The target was the resolvase/invertase-type recombinase catalytic domain-containing protein from Nocardia.

Target sequence: MRQRPTAIGYLRRDVSGVSWEWHEVRIRGMARRFGYDLADTVAAGSGADRSLPRLLELVRGMDVDAVITPSLVHLGGELPDDLLRLCEINTFEPEATYAARTPVRWEGYR

Starting minibinder: SLRELILTTENTIKKLREYRAEFIRIRDELKEMGDYENAEIAQEIVYSLVYAIHNSRKLLIKLVEEYEAQ

Backbone model:
């Protein structure tokens, strides 16, 4: 039996509001649908725990292939380049896949 | 050349992601039709593509490290 690549779920409870439990369910469903093993879902609390740097530390520490989040609003409203250098990002509100970037810059390869 | 291998690997990963998206769609349509046996086959293809993407990215990272070490 082959070991599936790893995903981490991420959401901010203050962004999800009353939907946060439903968002956790959808994260789990998307991980299965895309073929990942969902290692953990981080539900950041209001204020102190919504730091992108904490997510980056987890992604590096677990060597994950994907982060799954309801929308980019949970990540601060923009595509975080530092995260994309490590893994792909998948959202479902709207559904989108943002491909992982090459970990070292390619500019000038010609 | 090492540069050409890196570029080829990047392009191949892009294609693998596109194929994964197609088989996810195929799986979803089969489930909607009630054809769960064939949907499971499509899901197994999705798993195979995820492994290929994972390992291809590992190769890409190694090739870039080799190129930068020259």
């Amino acid at each position: 039996m082959r070991q599936r690549p790893t995903a981490i779920g991420y959401l901010r409870r203050d962004v999800s509001g009353v939907s946060w439990e439903w968002h956790e369910v959808r994260i789990r469903g998307m991980a299965r649908r895309f073929g990942y093993d969902l290692a953990d879902t981080v539900a950041a609390g209001s204020g102190a725990d919504r730091s992108l740097p904490r997510l980056l530390e987890l992604v590096r520490g677990m060597d994950v292939d994907a982060v799954i989040t309801p929308s980019l609003v949970h990540l601060g409203g923009e595509l975080p380049d530092d995260l994309l250098r490590l893994c792909e990002i998948n959202t479902f509100e709207p559904e989108a896949t943002y491909a992982a970037r090459t970990p070292v810059r390619w500019e000038g390869y010609r | 050349s090492l540069r050409e291998l890196i570029l080829t690997t990047e392009n191949t990963i892009k294609k693998l992601r596109e194929y994964r998206a197609e088989f996810i769609r195929i799986r979803d349509e089969l489930k909607e039709m009630g054809d769960y046996e064939n949907a499971e086959i499509a899901q197994e293809i999705v798993y195979s593509l995820v492994y290929a993407i994972h390992n291809s990215r590992k190769l890409l990272i190694k090739l870039v490290e080799e190129y930068e070490a020259q």

Every structure and outcome here was computed from models of the interface, and none was measured.

## Mutant 1

Once R3E, R20I and V46I were made, the predicted interaction was severely undermined, and the starting design remained the incumbent. Binder Arg3 had hydrogen-bonded to the backbone of target Tyr109, Arg20 had engaged the target's Tyr36 and Glu88, and Val46 had rested on its Phe34. Isoleucine could not supply Arg20's hydrogen bond or salt bridge, a plausible cost, but no reliable pose emerged to test that.

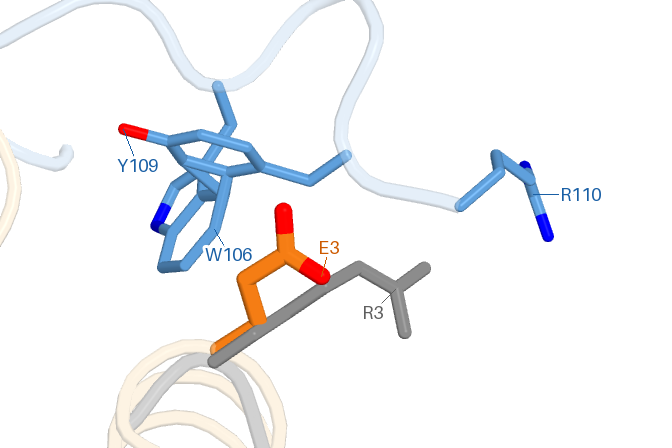
R3E, overlaid on the earlier pose near Trp106, Tyr109 and Arg110, with the old side chain gray, the new orange and target residues blue. Dashes in these pictures mark polar contacts in a single prediction; the text goes by what most predictions agree on, which may be fewer bonds.

## Mutant 2

All told, the I6V, R17V and R57Y mutant was predicted to bind far more weakly. Binder Ile6 had touched target Trp106, Arg17 had paired with target Glu88, and Arg57 had hydrogen-bonded to the target backbone at Arg85 and Arg101. Losing both arginines probably hurt, though the model could not place this binder with confidence.

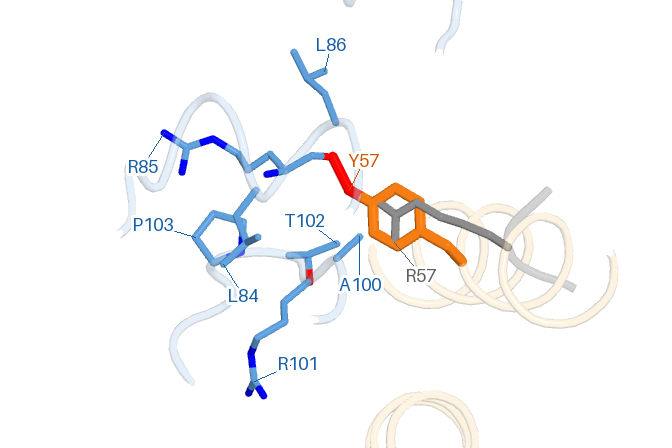
R57Y beside target Arg85, Leu86, Ala100 and Arg101.

## Mutant 3

With I24Q and I61M, the binder was expected to bind about as strongly as the incumbent, which stayed. Gln24 kept isoleucine's contact with target Phe34 but left Arg33, while Met61 still lay against target Pro103. Binder Asp28 also lost its salt bridge to target Arg33, suggesting that this pairing was dispensable.

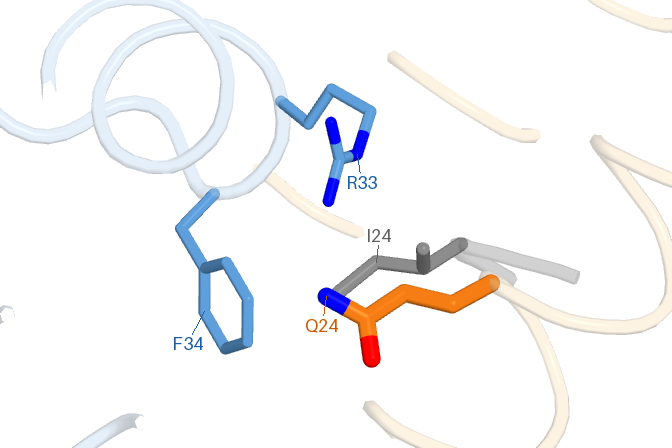
I24Q beside target Arg33 and Phe34.

## Mutant 4

Predicted affinity after V50T and Y51Q improved, making this the new incumbent. Threonine, about valine's size, still nestled against target Pro5 and Tyr36, and added a hydrogen bond to the backbone of target Phe34. Gln51 gave up tyrosine's backbone hydrogen bonds along target Arg2 to Arg4, while still touching Arg2 and Pro5. The threonine hydroxyl offered an attractive explanation, but the two mutations were not separated.

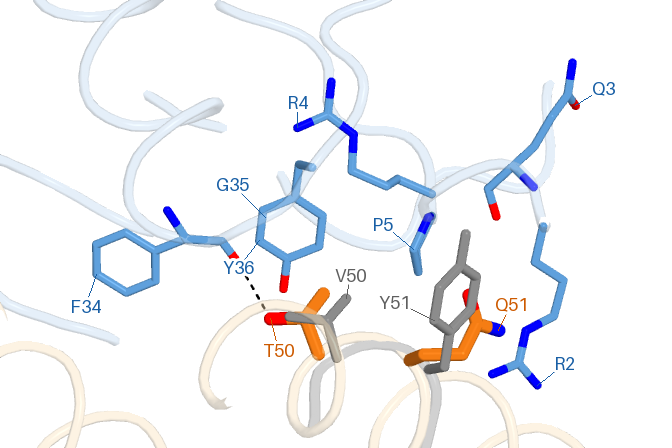
V50T and Y51Q among target Arg2, Pro5, Phe34 and Tyr36.

## Mutant 5

The binder was next altered by I24F and Q43V, and its modelled grip loosened. Phe24 reached target Arg33 as well as Phe34. Valine, however, lacked the amide with which binder Gln43 had hydrogen-bonded to the backbone of target Arg32 and Arg33, and it made no lasting contact. Extra packing apparently failed to compensate, and the incumbent stood.

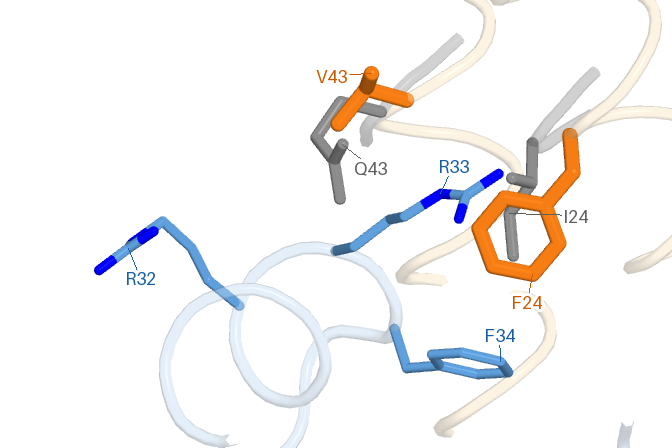
I24F and Q43V near target Arg32, Arg33 and Phe34.

## Mutant 6

Once R17S and Q51L were introduced, the computed interaction was weakened. Binder Arg17 had formed a salt bridge with target Glu88 and leaned on Ala99, whereas the short serine scarcely reached either. Leu51 lost glutamine's hold on target Arg2 and Pro5. Either withdrawal could have explained the decline, and neither mutation was kept.

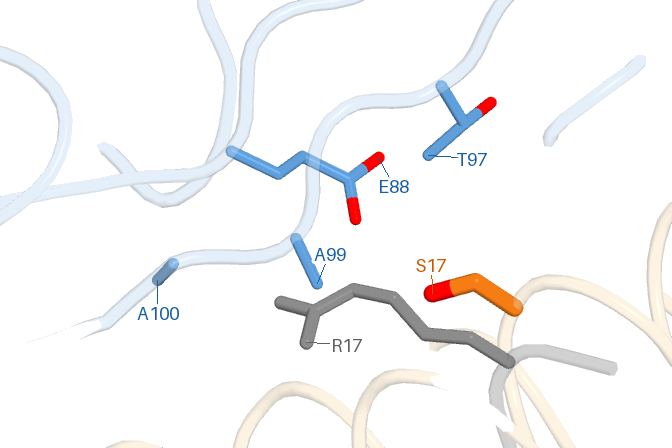
R17S facing target Glu88, Thr97 and Ala99.

## Mutant 7

Overall, the Y47H and E68K mutant was predicted to bind much like the incumbent, and was not adopted. His47 sat on target Gly35 as tyrosine had, so a smaller ring seemed adequate. Lys68 settled against target Val104 and Tyr109, where glutamate had only brushed the loop, but binder Glu10, Leu60 and Val64 lost packing nearby, perhaps cancelling any gain.

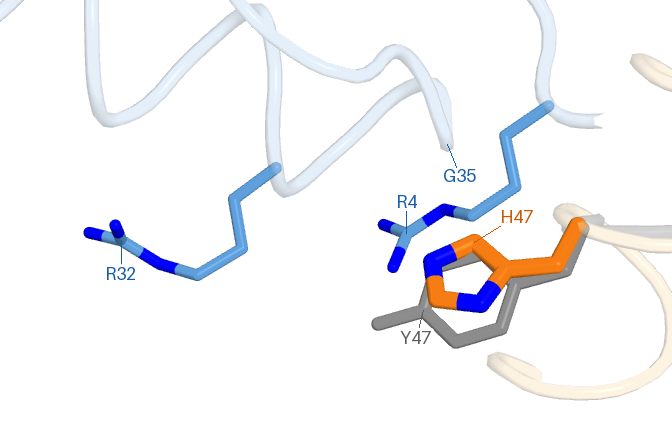
Y47H near target Arg4, Arg32 and Gly35.

## Mutant 8

Carrying T50V, Q51F and H54R, the binder was expected to bind more weakly than the incumbent. Phe51 covered more of the target's N-terminus than glutamine had, and Arg54 turned histidine's hydrogen bond with target Asp65 into a salt bridge. Both looked helpful, but Val50 could not hydrogen-bond to the backbone of target Phe34, which may have mattered more.

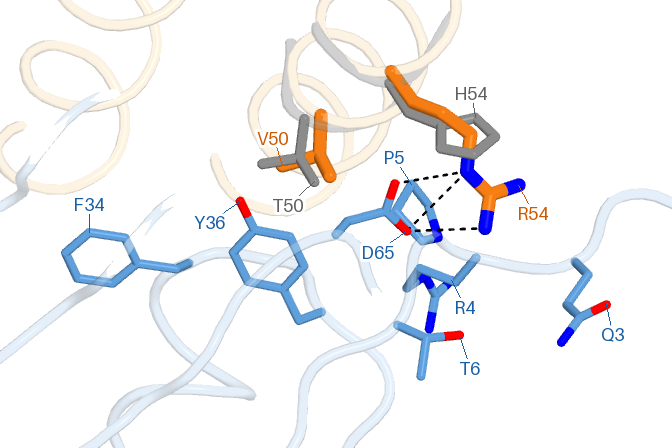
H54R and T50V among target Pro5, Phe34, Tyr36 and Asp65.

## Mutant 9

After E10K, T50V and Q51V, predicted affinity fell, and the incumbent held. Lys10 still touched target Thr102 but lost glutamate's hydrogen bond to it, and Val51 only grazed target Pro5. Val50 again forfeited the bond to target Phe34. That recurring loss strengthened the case for threonine without proving it.

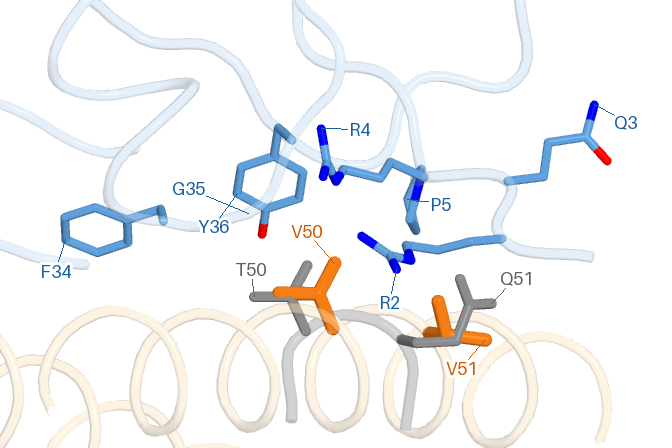
T50V and Q51V near target Gln3, Pro5, Phe34 and Tyr36.

## Mutant 10

The mutations E10Q and D28A tightened the binder's modelled grip, and both were carried forward. Gln10 largely let go of target Thr102, and Ala28 abandoned the salt bridge to target Arg33, so new contacts did not explain the gain. One possible benefit was that binder Arg27 no longer crowded Arg33, easing repulsion between positive charges.

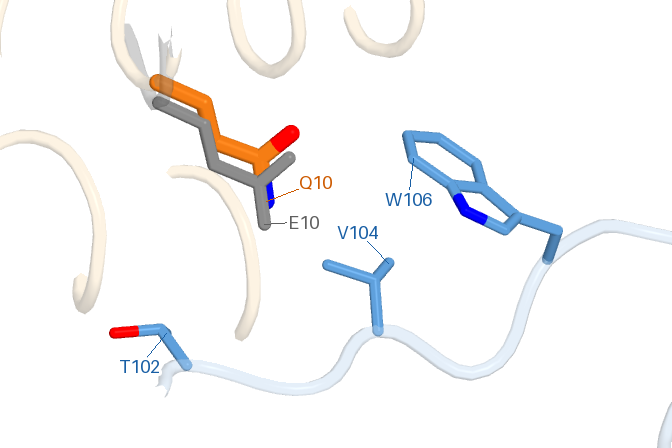
E10Q near target Thr102, Val104 and Trp106.

## Mutant 11

Once R27Q and T50I were made, the predicted interaction was badly undermined, leaving the incumbent in place. Binder residue 27 hardly met target Arg33 before or after. Ile50 still lay on target Pro5 and Tyr36, but brought extra bulk and no hydroxyl for the Phe34 backbone. Position 50 was therefore the likelier cause, although contacts with the target's C-terminal loop also slipped.

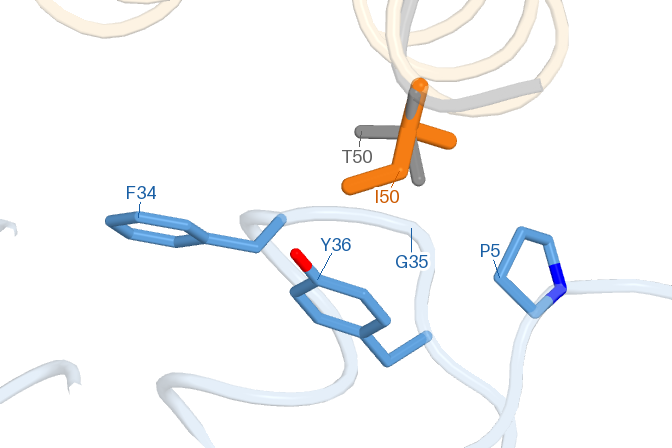
T50I among target Pro5, Phe34, Gly35 and Tyr36.

## Mutant 12

All told, the R3I and Y47F mutant was computed to bind more weakly and was set aside. Ile3 touched target Trp106 as arginine had, and Phe47 matched tyrosine against target Arg4 and Gly35. These contacts left the decline unexplained, though elsewhere binder Leu60 and Tyr67 lost packing on target Thr102 and Val104.

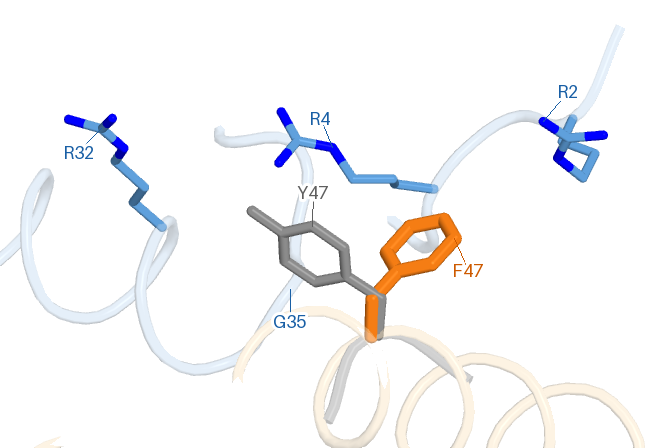
Y47F near target Arg4, Arg32 and Gly35.

## Mutant 13

With R17M and L60K, predicted binding was about as strong as the incumbent's, so neither was retained. Met17 lost the salt bridge but lay along target Glu88 and Ala99, while Lys60 mostly relinquished leucine's contact with target Thr102. Set beside the earlier serine, methionine suggested that reach mattered more than charge at binder position 17.

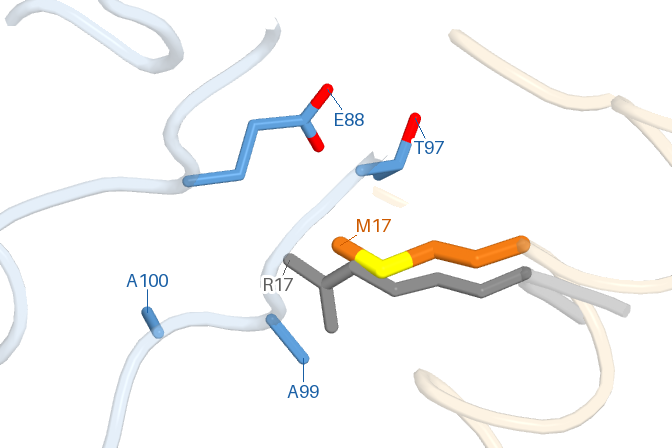
R17M facing target Glu88, Thr97 and Ala99.

## Mutant 14

Expected affinity after T50M and H54R dropped sharply, and the incumbent stayed. Binder Thr50 and His54 had both touched target Pro5, hydrogen-bonding to the target's Phe34 backbone and Asp65, respectively. No trustworthy pose was found for the mutant. Since arginine had fitted at 54 before, suspicion fell on methionine, which was probably too long for threonine's site.

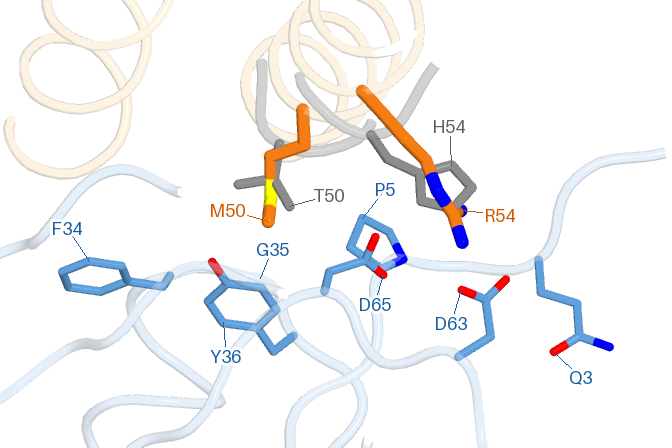
H54R and T50M near target Pro5, Phe34, Tyr36 and Asp65.

## Mutant 15

The binder was altered by L7M, Q51H and E68D, and its predicted grip slackened, so all were discarded. His51 kept target Pro5, reached Met1 and gained a hydrogen bond to the Gln3 backbone. Met7, however, drifted from target Trp106, and the shorter Asp68 lost glutamate's hydrogen bond to the backbone of target Arg105. Those losses may have outweighed the additions.

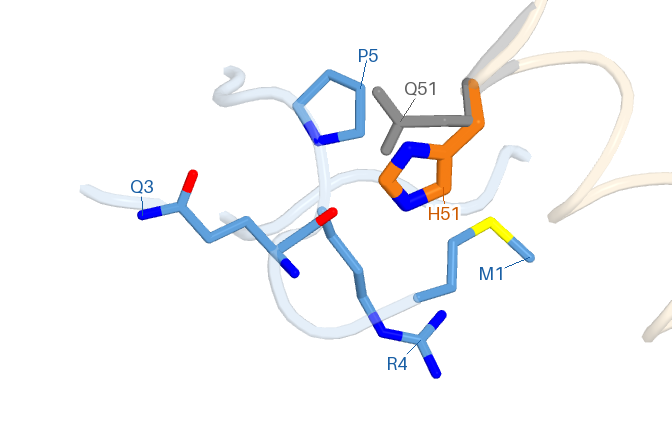
Q51H beside target Met1, Gln3 and Pro5.

## Mutant 16

Once K14A, R17Y and H54K were made, the modelled interaction was strengthened, giving a new incumbent. Binder position 14 had no stable target contact either way. Tyr17 exchanged arginine's salt bridge for a hydrogen bond to target Glu88 and spread its ring over Glu88, Thr97 and Ala99. Lys54 stayed on target Pro5 and replaced histidine's hydrogen bond to Asp65 with a salt bridge. Broader packing and charge pairing were both plausible contributors.

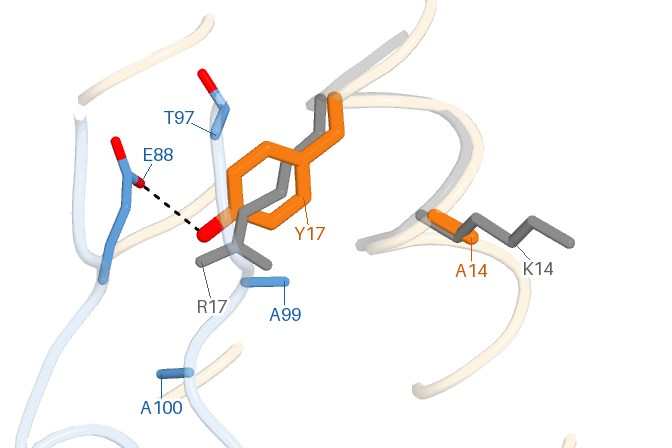
R17Y and K14A near target Glu88, Thr97 and Ala99.

## Mutant 17

Overall, the V46Q and R57Y mutant was predicted to bind far more weakly, and was rejected. Binder Val46 had rested on target Phe34, while Arg57 had hydrogen-bonded to the target backbone at Arg85 and Leu86 and touched Ala100. As with the earlier R57Y mutant, no dependable pose emerged. Tyrosine probably could not mimic arginine's spread of hydrogen-bond donors, though the polar Gln46 may also have hurt.

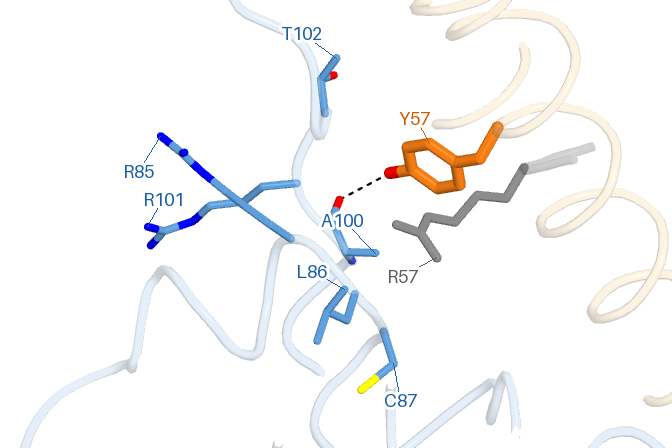
R57Y beside target Arg85, Leu86 and Ala100.

## What the predictions favored

The best design was mutant 16, which carried E10Q, K14A, R17Y, D28A, V50T, Y51Q and H54K. It had a confidently modelled interface and was predicted to bind far better than the start.

Final sequence: SLRELILTTQNTIAKLYEYRAEFIRIRAELKEMGDYENAEIAQEIVYSLTQAIKNSRKLLIKLVEEYEAQ

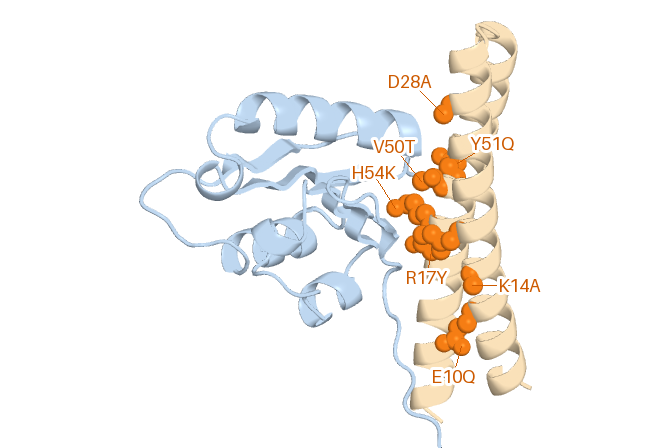
The whole final complex, with the target pale blue, the binder pale orange and side chains changed from the start as orange spheres.

Because mutations always came in groups, each preference remained an inference. On the binder's second helix, the predictions favored a small hydroxyl-bearing threonine at 50, fitted against target Pro5 and Tyr36 and bonded to the Phe34 backbone. They also favored glutamine at 51 beside target Pro5, lysine at 54 opposite target Asp65, and Gln43 and Arg57 as hydrogen-bond partners for the target backbone.

On the first helix, they favored a large side chain at 17, with tyrosine both covering and hydrogen-bonding to target Glu88, and Arg20 engaging target Glu88 and Tyr36. Nonpolar binder residues completed the interface, with Ile24 and Val46 on target Phe34, and Ile6, Leu7, Leu60 and Val64 along the target's loop from Thr102 to Trp106, where binder Tyr67 and Glu68 added backbone hydrogen bonds. Acidic residues at binder positions 10 and 28 were not needed.

The predictions argued against nonpolar or bulkier replacements at binder position 50, tyrosine at 57, short side chains at 17, and trading away the polar groups of Arg20 or Gln43 for hydrophobic ones.